# Minibinder mutations against a bacterial putative zinc ribbon protein

The target was a putative zinc ribbon domain-containing protein from bacteria.

Target sequence: MEKAYKNCQSCGMPLKKDEKGGGSNADGTLSKMYCSHCYAGGKFLQPDITAVQMQGFVKGKLKEMGFPGFVAGWFSKGIPKLERWKNG

Starting binder: DLRAIFEMMVDFFSDDMAEELKKLFDKVMSKKLSKKEVKNELDKIRDKFKDDDKDVDFYMDMMEGFFDYVVENQ

Predicted starting complex, target first:
Amino acid sequence: MEKAYKNCQSCGMPLKKDEKGGGSNADGTLSKMYCSHCYAGGKFLQPDITAVQMQGFVKGKLKEMGFPGFVAGWFSKGIPKLERWKNG
Amino acid sequence: DLRAIFEMMVDFFSDDMAEELKKLFDKVMSKKLSKKEVKNELDKIRDKFKDDDKDVDFYMDMMEGFFDYVVENQ
Repeated sequence: MEKAYKNCQSCGMPLKKDEKGGGSNADGTLSKMYCSHCYAGGKFLQPDITAVQMQGFVKGKLKEMGFPGFVAGWFSKGIPKLERWKNG
Repeated sequence: DLRAIFEMMVDFFSDDMAEELKKLFDKVMSKKLSKKEVKNELDKIRDKFKDDDKDVDFYMDMMEGFFDYVVENQ
């Protein structure tokens, strides 16, 4: 049985908020681990970025959504613990 | 404006976790709790959901930072 996650294991954003319901696997089925902004066709859309770069991306996105910078900072601290990054 | 920030943060959480965190936020805003008391309440919530959600530590670490800020700014 495939594990179910509530947040994207690449960027940390909740999967319930993803407008497509998740990223796409190579066979077209929905990913249960990654959101549509990170993952498509069975591949990461930005395969070469680092966890630190993802932290910067997510922090900026949260600020655009209205989160204060210190809140965005706390959110981004969790990103290296996500499945995509913790095996590095 | 602390409530507005809080509501934005818990929108990311499951409905059950958001409910527990809203109860704690209301308690913190209605009376002064120490940082230790808030930490204890957060740990209870963390324990309640850790068997149901593999992501609980991610959310609760974020909430610890937020509630520390709230307590410091009462």

All structures and binding outcomes here were computational predictions, not assay results.

## Helix 1 and the loop before helix 4

Step 1 changed binder Met8 to Lys and Tyr59 to Asn. Met8, in helix 1, had rested on target Gly66 and Phe67, and Tyr59, in helix 4, on target Asn7. Our model suggested that the pair enhanced recognition of the target, and this design became the template, the base for further mutations. Lys8 kept the packing and hydrogen-bonded to the target's Met65 backbone, while Asn59 hydrogen-bonded to Asn7. Either new bond could have helped.

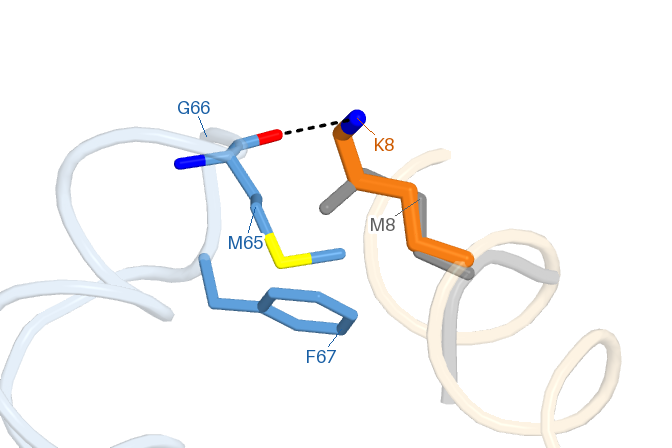
Met8 to Lys near target Met65, Gly66 and Phe67, with the old side chain gray, the new one orange and target residues blue. Each close-up shows one of several predicted models, with close polar atoms joined by dashes; some don't hold up in repeat predictions, and the text doesn't count them.

Step 2 changed Asp53 to Tyr, at a loop position lying against target Lys6. The predicted takeaway was that binding held steady, so the template stayed. Tyr53 also leaned on Lys6, suggesting that this contact did not need a negative charge.

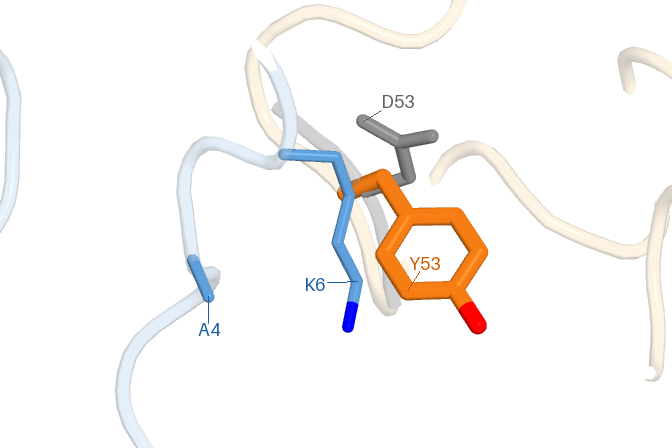
Asp53 to Tyr beside target Ala4 and Lys6.

Step 3 changed Lys54 to Glu in the same loop. Lys54 had touched target Lys3, Ala4 and Tyr5, with a backbone-to-backbone hydrogen bond to Ala4. The modelled complex seemed about as tightly bound, and the template was unchanged. Glu54 kept all these contacts, so charge apparently mattered little here.

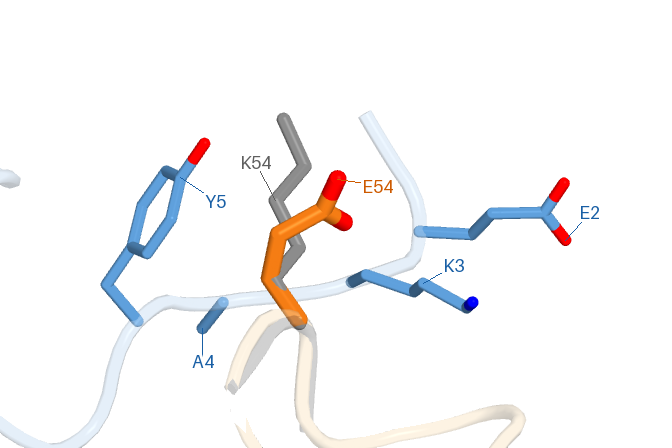
Lys54 to Glu along target Glu2 through Tyr5.

## Contacts from helices 1 and 4

Step 4 combined Lys8 to Tyr with Tyr69 to Phe. Lys8 had bonded to the target's Met65 backbone, and Tyr69, in helix 4, had lain against target Phe70 and Trp74. The model put affinity far lower than before, and both were discarded. No reliable binding arrangement emerged, so contacts could not explain the loss.

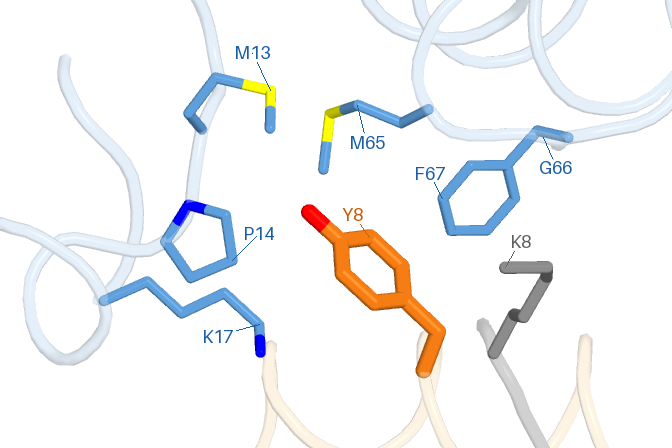
Lys8 to Tyr with target Met13, Pro14, Lys17 and Met65 through Phe67.

Step 5 changed Phe58 to Val and Phe66 to His in helix 4. Phe58 had nestled among target Asn7, Gly12, Phe75, Gly78 and Leu82, and Phe66 against target Trp74. Together they decreased the binder's predicted affinity and were dropped. Val58 reached only Gly78, and His66 merely grazed target Val71. Lost hydrophobic packing at either site was a plausible cause.

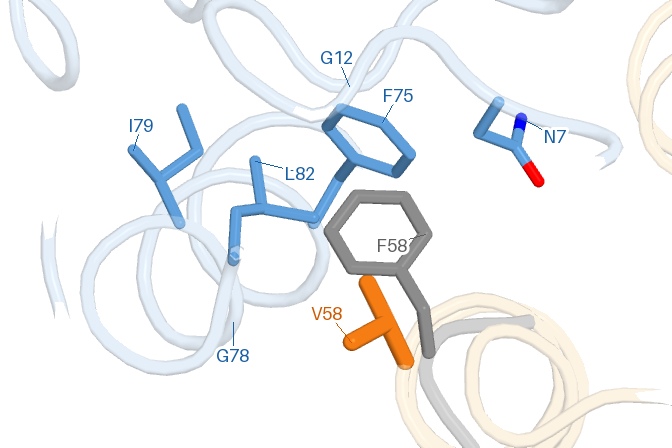
Phe58 to Val near target Asn7, Gly12, Phe75, Gly78, Ile79 and Leu82.

Step 6 changed Phe58 to Asn alone, at that same pocket. Our model suggested that this hindered recognition, so Phe58 stayed. Asn58 only brushed target Gly78 and Lys81. A small polar side chain probably could not fill the space the ring had occupied.

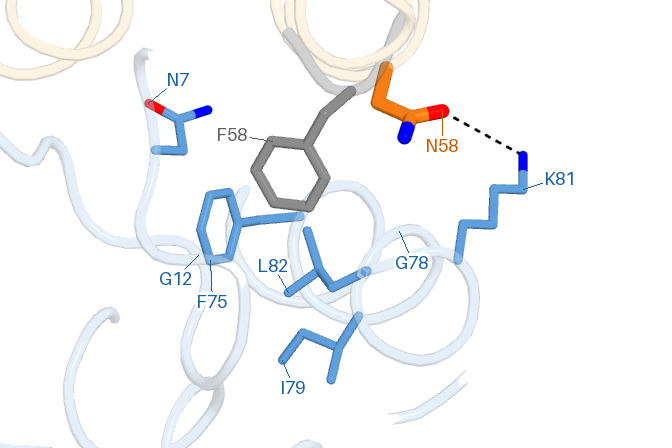
Phe58 to Asn near target Asn7, Gly12, Phe75, Gly78, Lys81 and Leu82.

Step 7 paired Ile5 to Arg with Asp61 to Leu. Ile5, in helix 1, had sat on target Pro68, and Asp61, in helix 4, had formed a salt bridge with target Lys81. Predicted binding deteriorated sharply, and neither was kept. The model could not place the binder with confidence. Adding charge at a nonpolar contact or removing the salt bridge might have been responsible.

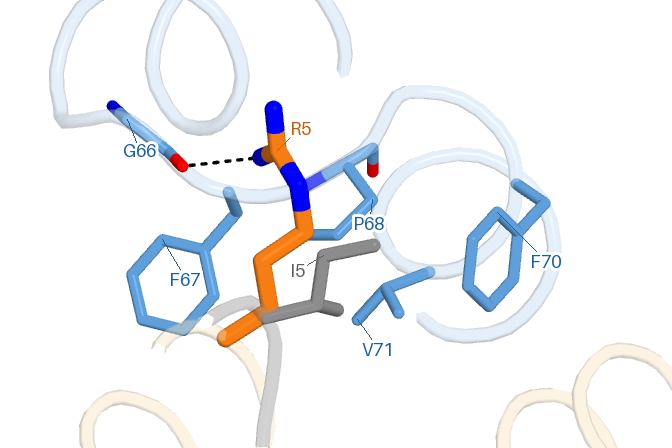
Ile5 to Arg near target Gly66, Phe67, Pro68, Phe70 and Val71.

## The end of helix 3 and its loop

Step 8 changed Asp53 to Thr, again next to target Lys6. The modelled complex seemed just as tightly bound, and the template stood. Thr53 touched Lys6 as Asp and Tyr had, marking this as a tolerant position.

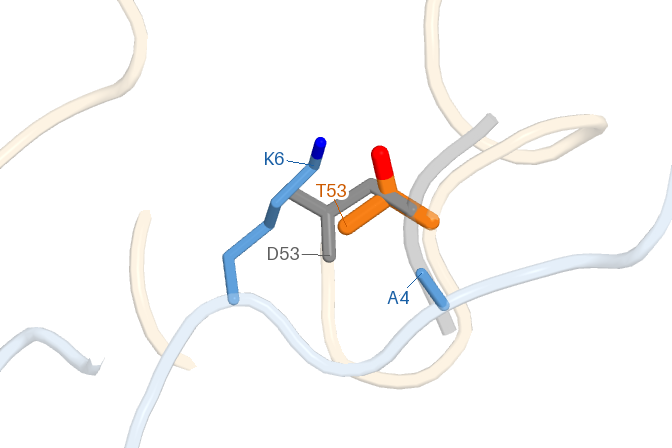
Asp53 to Thr beside target Ala4 and Lys6.

Step 9 changed Asp52 to Gln in helix 3, where the binder's backbone hydrogen-bonded to that of target Ala4. The model left affinity about where it was, and Asp52 remained. Gln52 made the same bond, which did not involve the side chain.

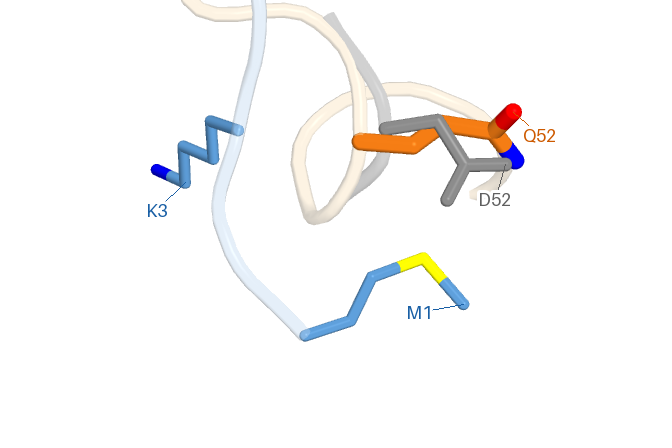
Asp52 to Gln near target Met1 and Lys3.

## Helix 1 and the flanking loop contacts

Step 10 combined Lys8 to Tyr with Phe12 to Leu in helix 1. Lys8 had bonded to the target's Met65 backbone, while Phe12 had contacted target Met13, Pro14, Leu62, Met65, Phe67 and Phe75. The pair decreased predicted affinity and was set aside. Tyr8 touched only Phe67, and Leu12 only Pro14, Phe67 and Phe75. Either the missing bond or the underfilled hydrophobic pocket could have explained it.

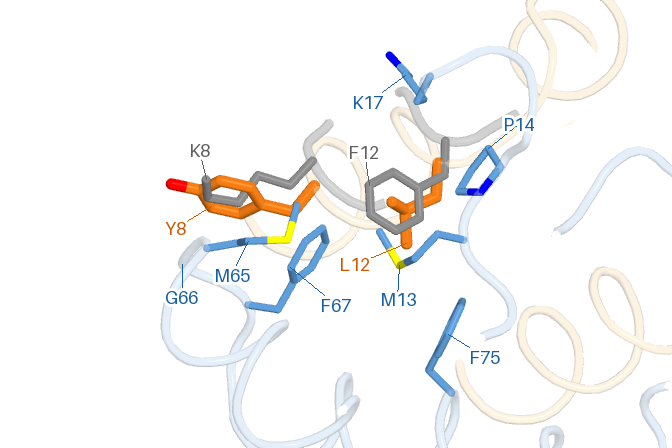
Phe12 to Leu and Lys8 to Tyr near target Met13, Pro14, Lys17, Met65, Phe67 and Phe75.

Step 11 changed Asp52 to Lys and Lys54 to Tyr. Both had made backbone bonds to target Ala4, and Lys54 had also touched Lys3 and Tyr5. Our model suggested enhanced recognition, making this the new template. Those contacts persisted, while binder Asp53 gained a salt bridge to target Lys6 and binder Asp55 a hydrogen bond to target Asn7. Each gain had also appeared in neutral steps, so the cause remained unclear.

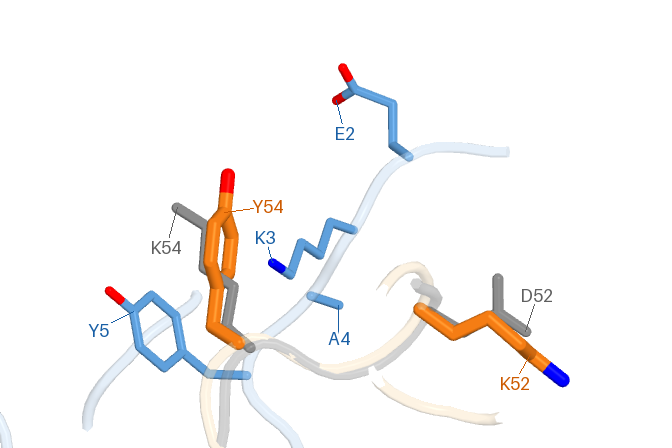
Lys54 to Tyr and Asp52 to Lys along target Glu2 through Tyr5.

Step 12 changed Phe13 to Tyr and Ser14 to Glu in the loop after helix 1. Phe13 had made a backbone hydrogen bond to target Lys16, which Ser14 hardly reached. The predicted takeaway was that binding deteriorated badly, and both were rejected. Tyr13 kept its bond and Glu14 met target Lys6, but binder Asp53 lost its salt bridge to Lys6 and binder Lys52 its bond to Ala4. Glu14 may have disturbed that neighboring segment, though it was never tested alone.

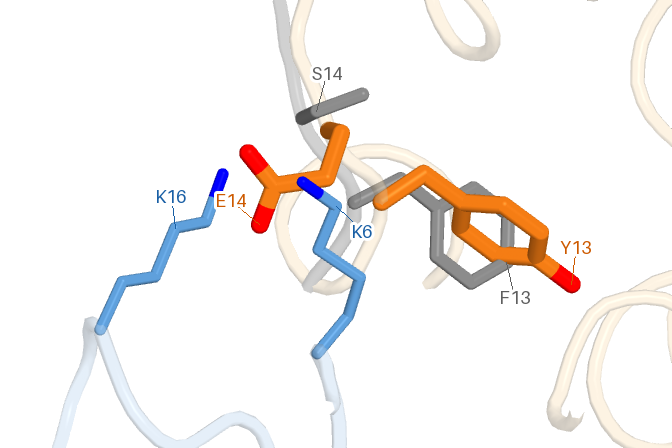
Ser14 to Glu and Phe13 to Tyr with target Lys6 and Lys16.

Step 13 paired Phe12 to Met with Phe58 to Gln, replacing the rings in the pockets on either side of target Phe75. The modelled complex seemed more loosely bound, so the template stayed. Met12 no longer reached target Lys17, Leu62 or Met65, and Gln58 only skimmed its pocket. Both sites probably preferred a ring, but the effects could not be separated.

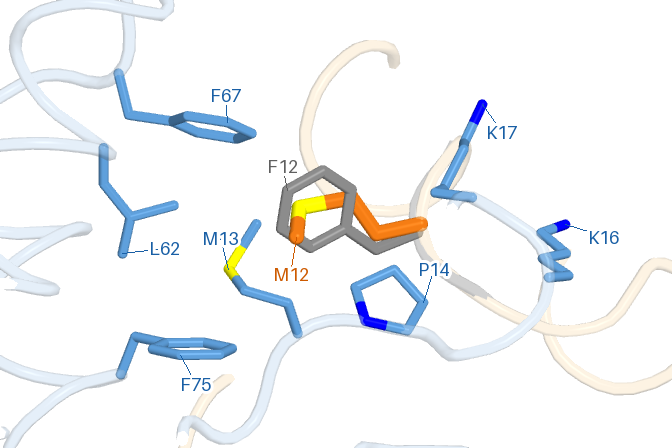
Phe12 to Met near target Met13, Pro14, Lys16, Lys17, Leu62, Phe67 and Phe75.

## Along the target's N-terminal segment

Step 14 changed Lys52 to Val, at the backbone bond to target Ala4. The model put affinity lower than before, and Lys52 stayed. That bond survived, although binder Asp55 lost a hydrogen bond to target Asn7. Beta-branched Val may have suited this helix end less well than Asp, Gln or Lys.

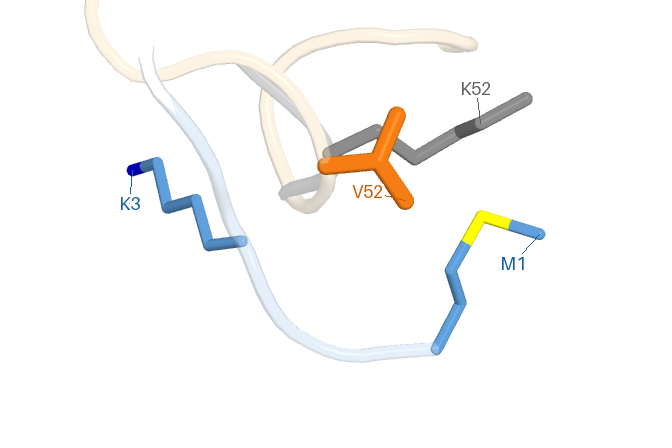
Lys52 to Val near target Met1 and Lys3.

Step 15 changed Asp55 to Leu. This loop residue had hydrogen-bonded to the backbone of target Lys6 and Asn7, and to the Asn7 and Gln9 side chains. The mutation greatly decreased predicted affinity and was discarded. The binder shifted, leaving Leu55 against target Asn7 and Leu82. Leu could not accept those hydrogen bonds, which had probably fixed the binder's orientation.

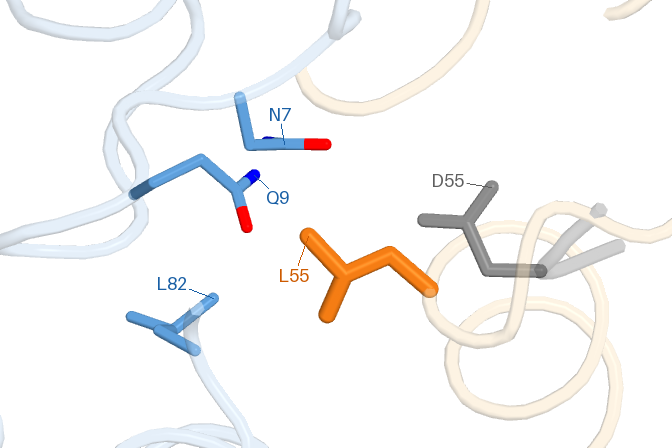
Asp55 to Leu near target Asn7, Gln9 and Leu82, with the old binder overlaid on the new pose.

## Around target Lys16 and Trp74

Step 16 changed Phe12 to Tyr, in the pocket lined by target Met13, Leu62, Phe67 and Phe75. Our model suggested that this hindered recognition, and Phe12 was retained. Tyr12 lost touch with Leu62 and Phe75, probably because its hydroxyl fitted poorly among those nonpolar side chains.

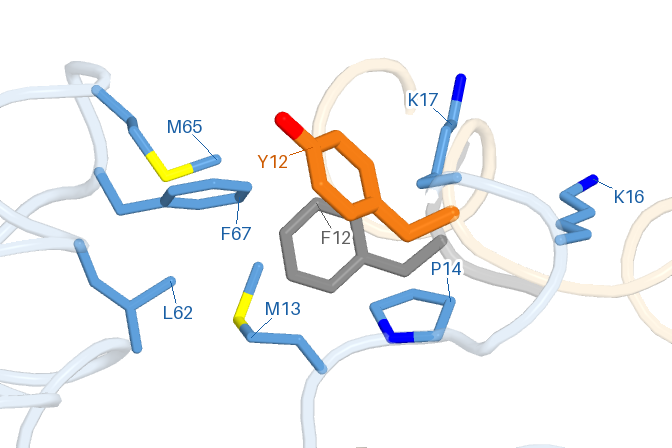
Phe12 to Tyr near target Met13, Pro14, Lys16, Lys17, Leu62, Met65 and Phe67.

Step 17 changed Phe13 to Leu, at the backbone bond to target Lys16. Predicted binding improved, and this became the template. Leu13 kept that bond and added none, so contacts did not explain the gain. Binder Asp55 even lost its bond to the target's Asn7 side chain, suggesting that this one was dispensable.

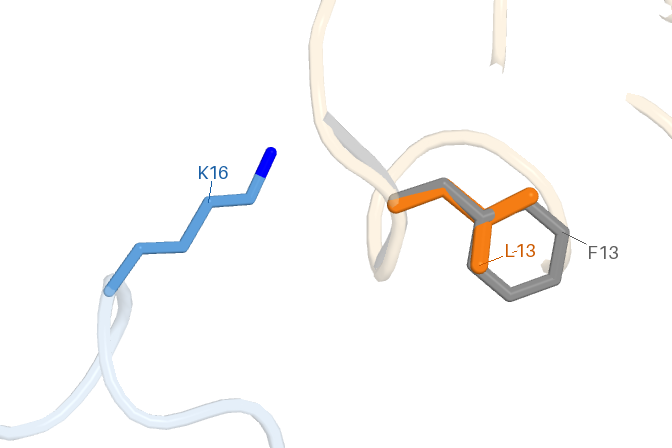
Phe13 to Leu beside target Lys16.

Step 18 changed Gly65 to Asp in helix 4, where Gly had scarcely reached target Trp74. The modelled complex seemed more tightly bound, and the mutation was kept. Asp65 settled against Trp74 and formed a salt bridge with target Lys77. The new contacts likely helped, and replacing Gly may also have steadied the helix.

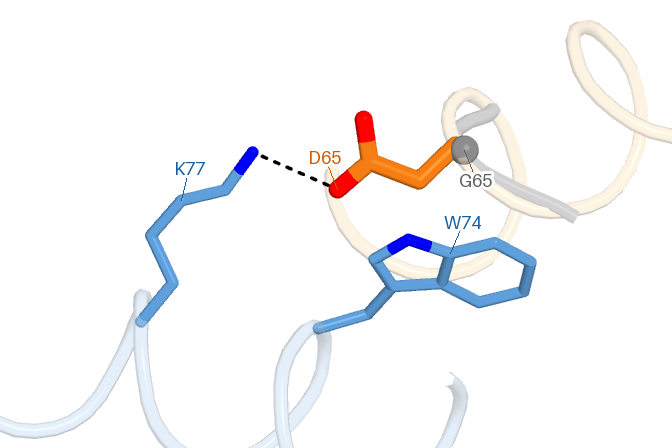
Gly65 to Asp beside target Trp74 and Lys77.

## The whole interface

The best design came from step 18 and carried Lys8, Leu13, Lys52, Tyr54, Asn59 and Asp65. It was predicted to bind far better than the start, with a confidently modelled interface.

Final binder: DLRAIFEKMVDFLSDDMAEELKKLFDKVMSKKLSKKEVKNELDKIRDKFKDKDYDVDFNMDMMEDFFDYVVENQ

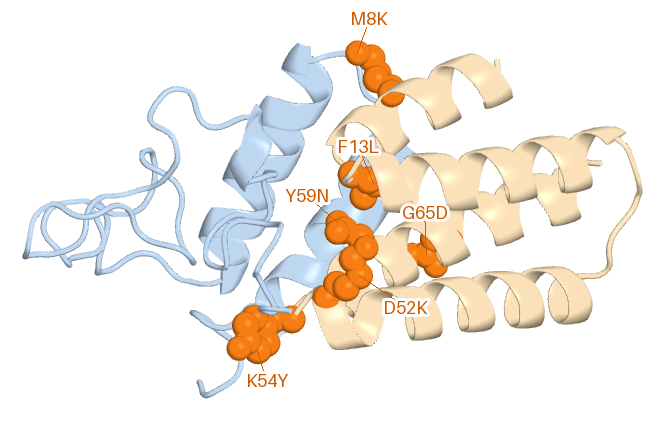
The final complex, with the target pale blue, the binder pale orange and the mutated side chains as orange spheres.

The predictions favored Phe at binder positions 12 and 58, filling the pockets around target Phe75, and Asp55 to hydrogen-bond with the target's Lys6 and Asn7 backbone. They also favored Leu13 and an acidic residue at 65 facing target Lys77. Lys8 with Asn59, and Lys52 with Tyr54, were supported only as pairs. Nonpolar contacts from Ile5, Phe66 and Tyr69 and the Asp61 salt bridge looked worth preserving, though none was tested alone. Position 53 tolerated variety.

The mutations to avoid, by these predictions, were smaller or more polar side chains at 12 and 58, Leu at 55 and Val at 52.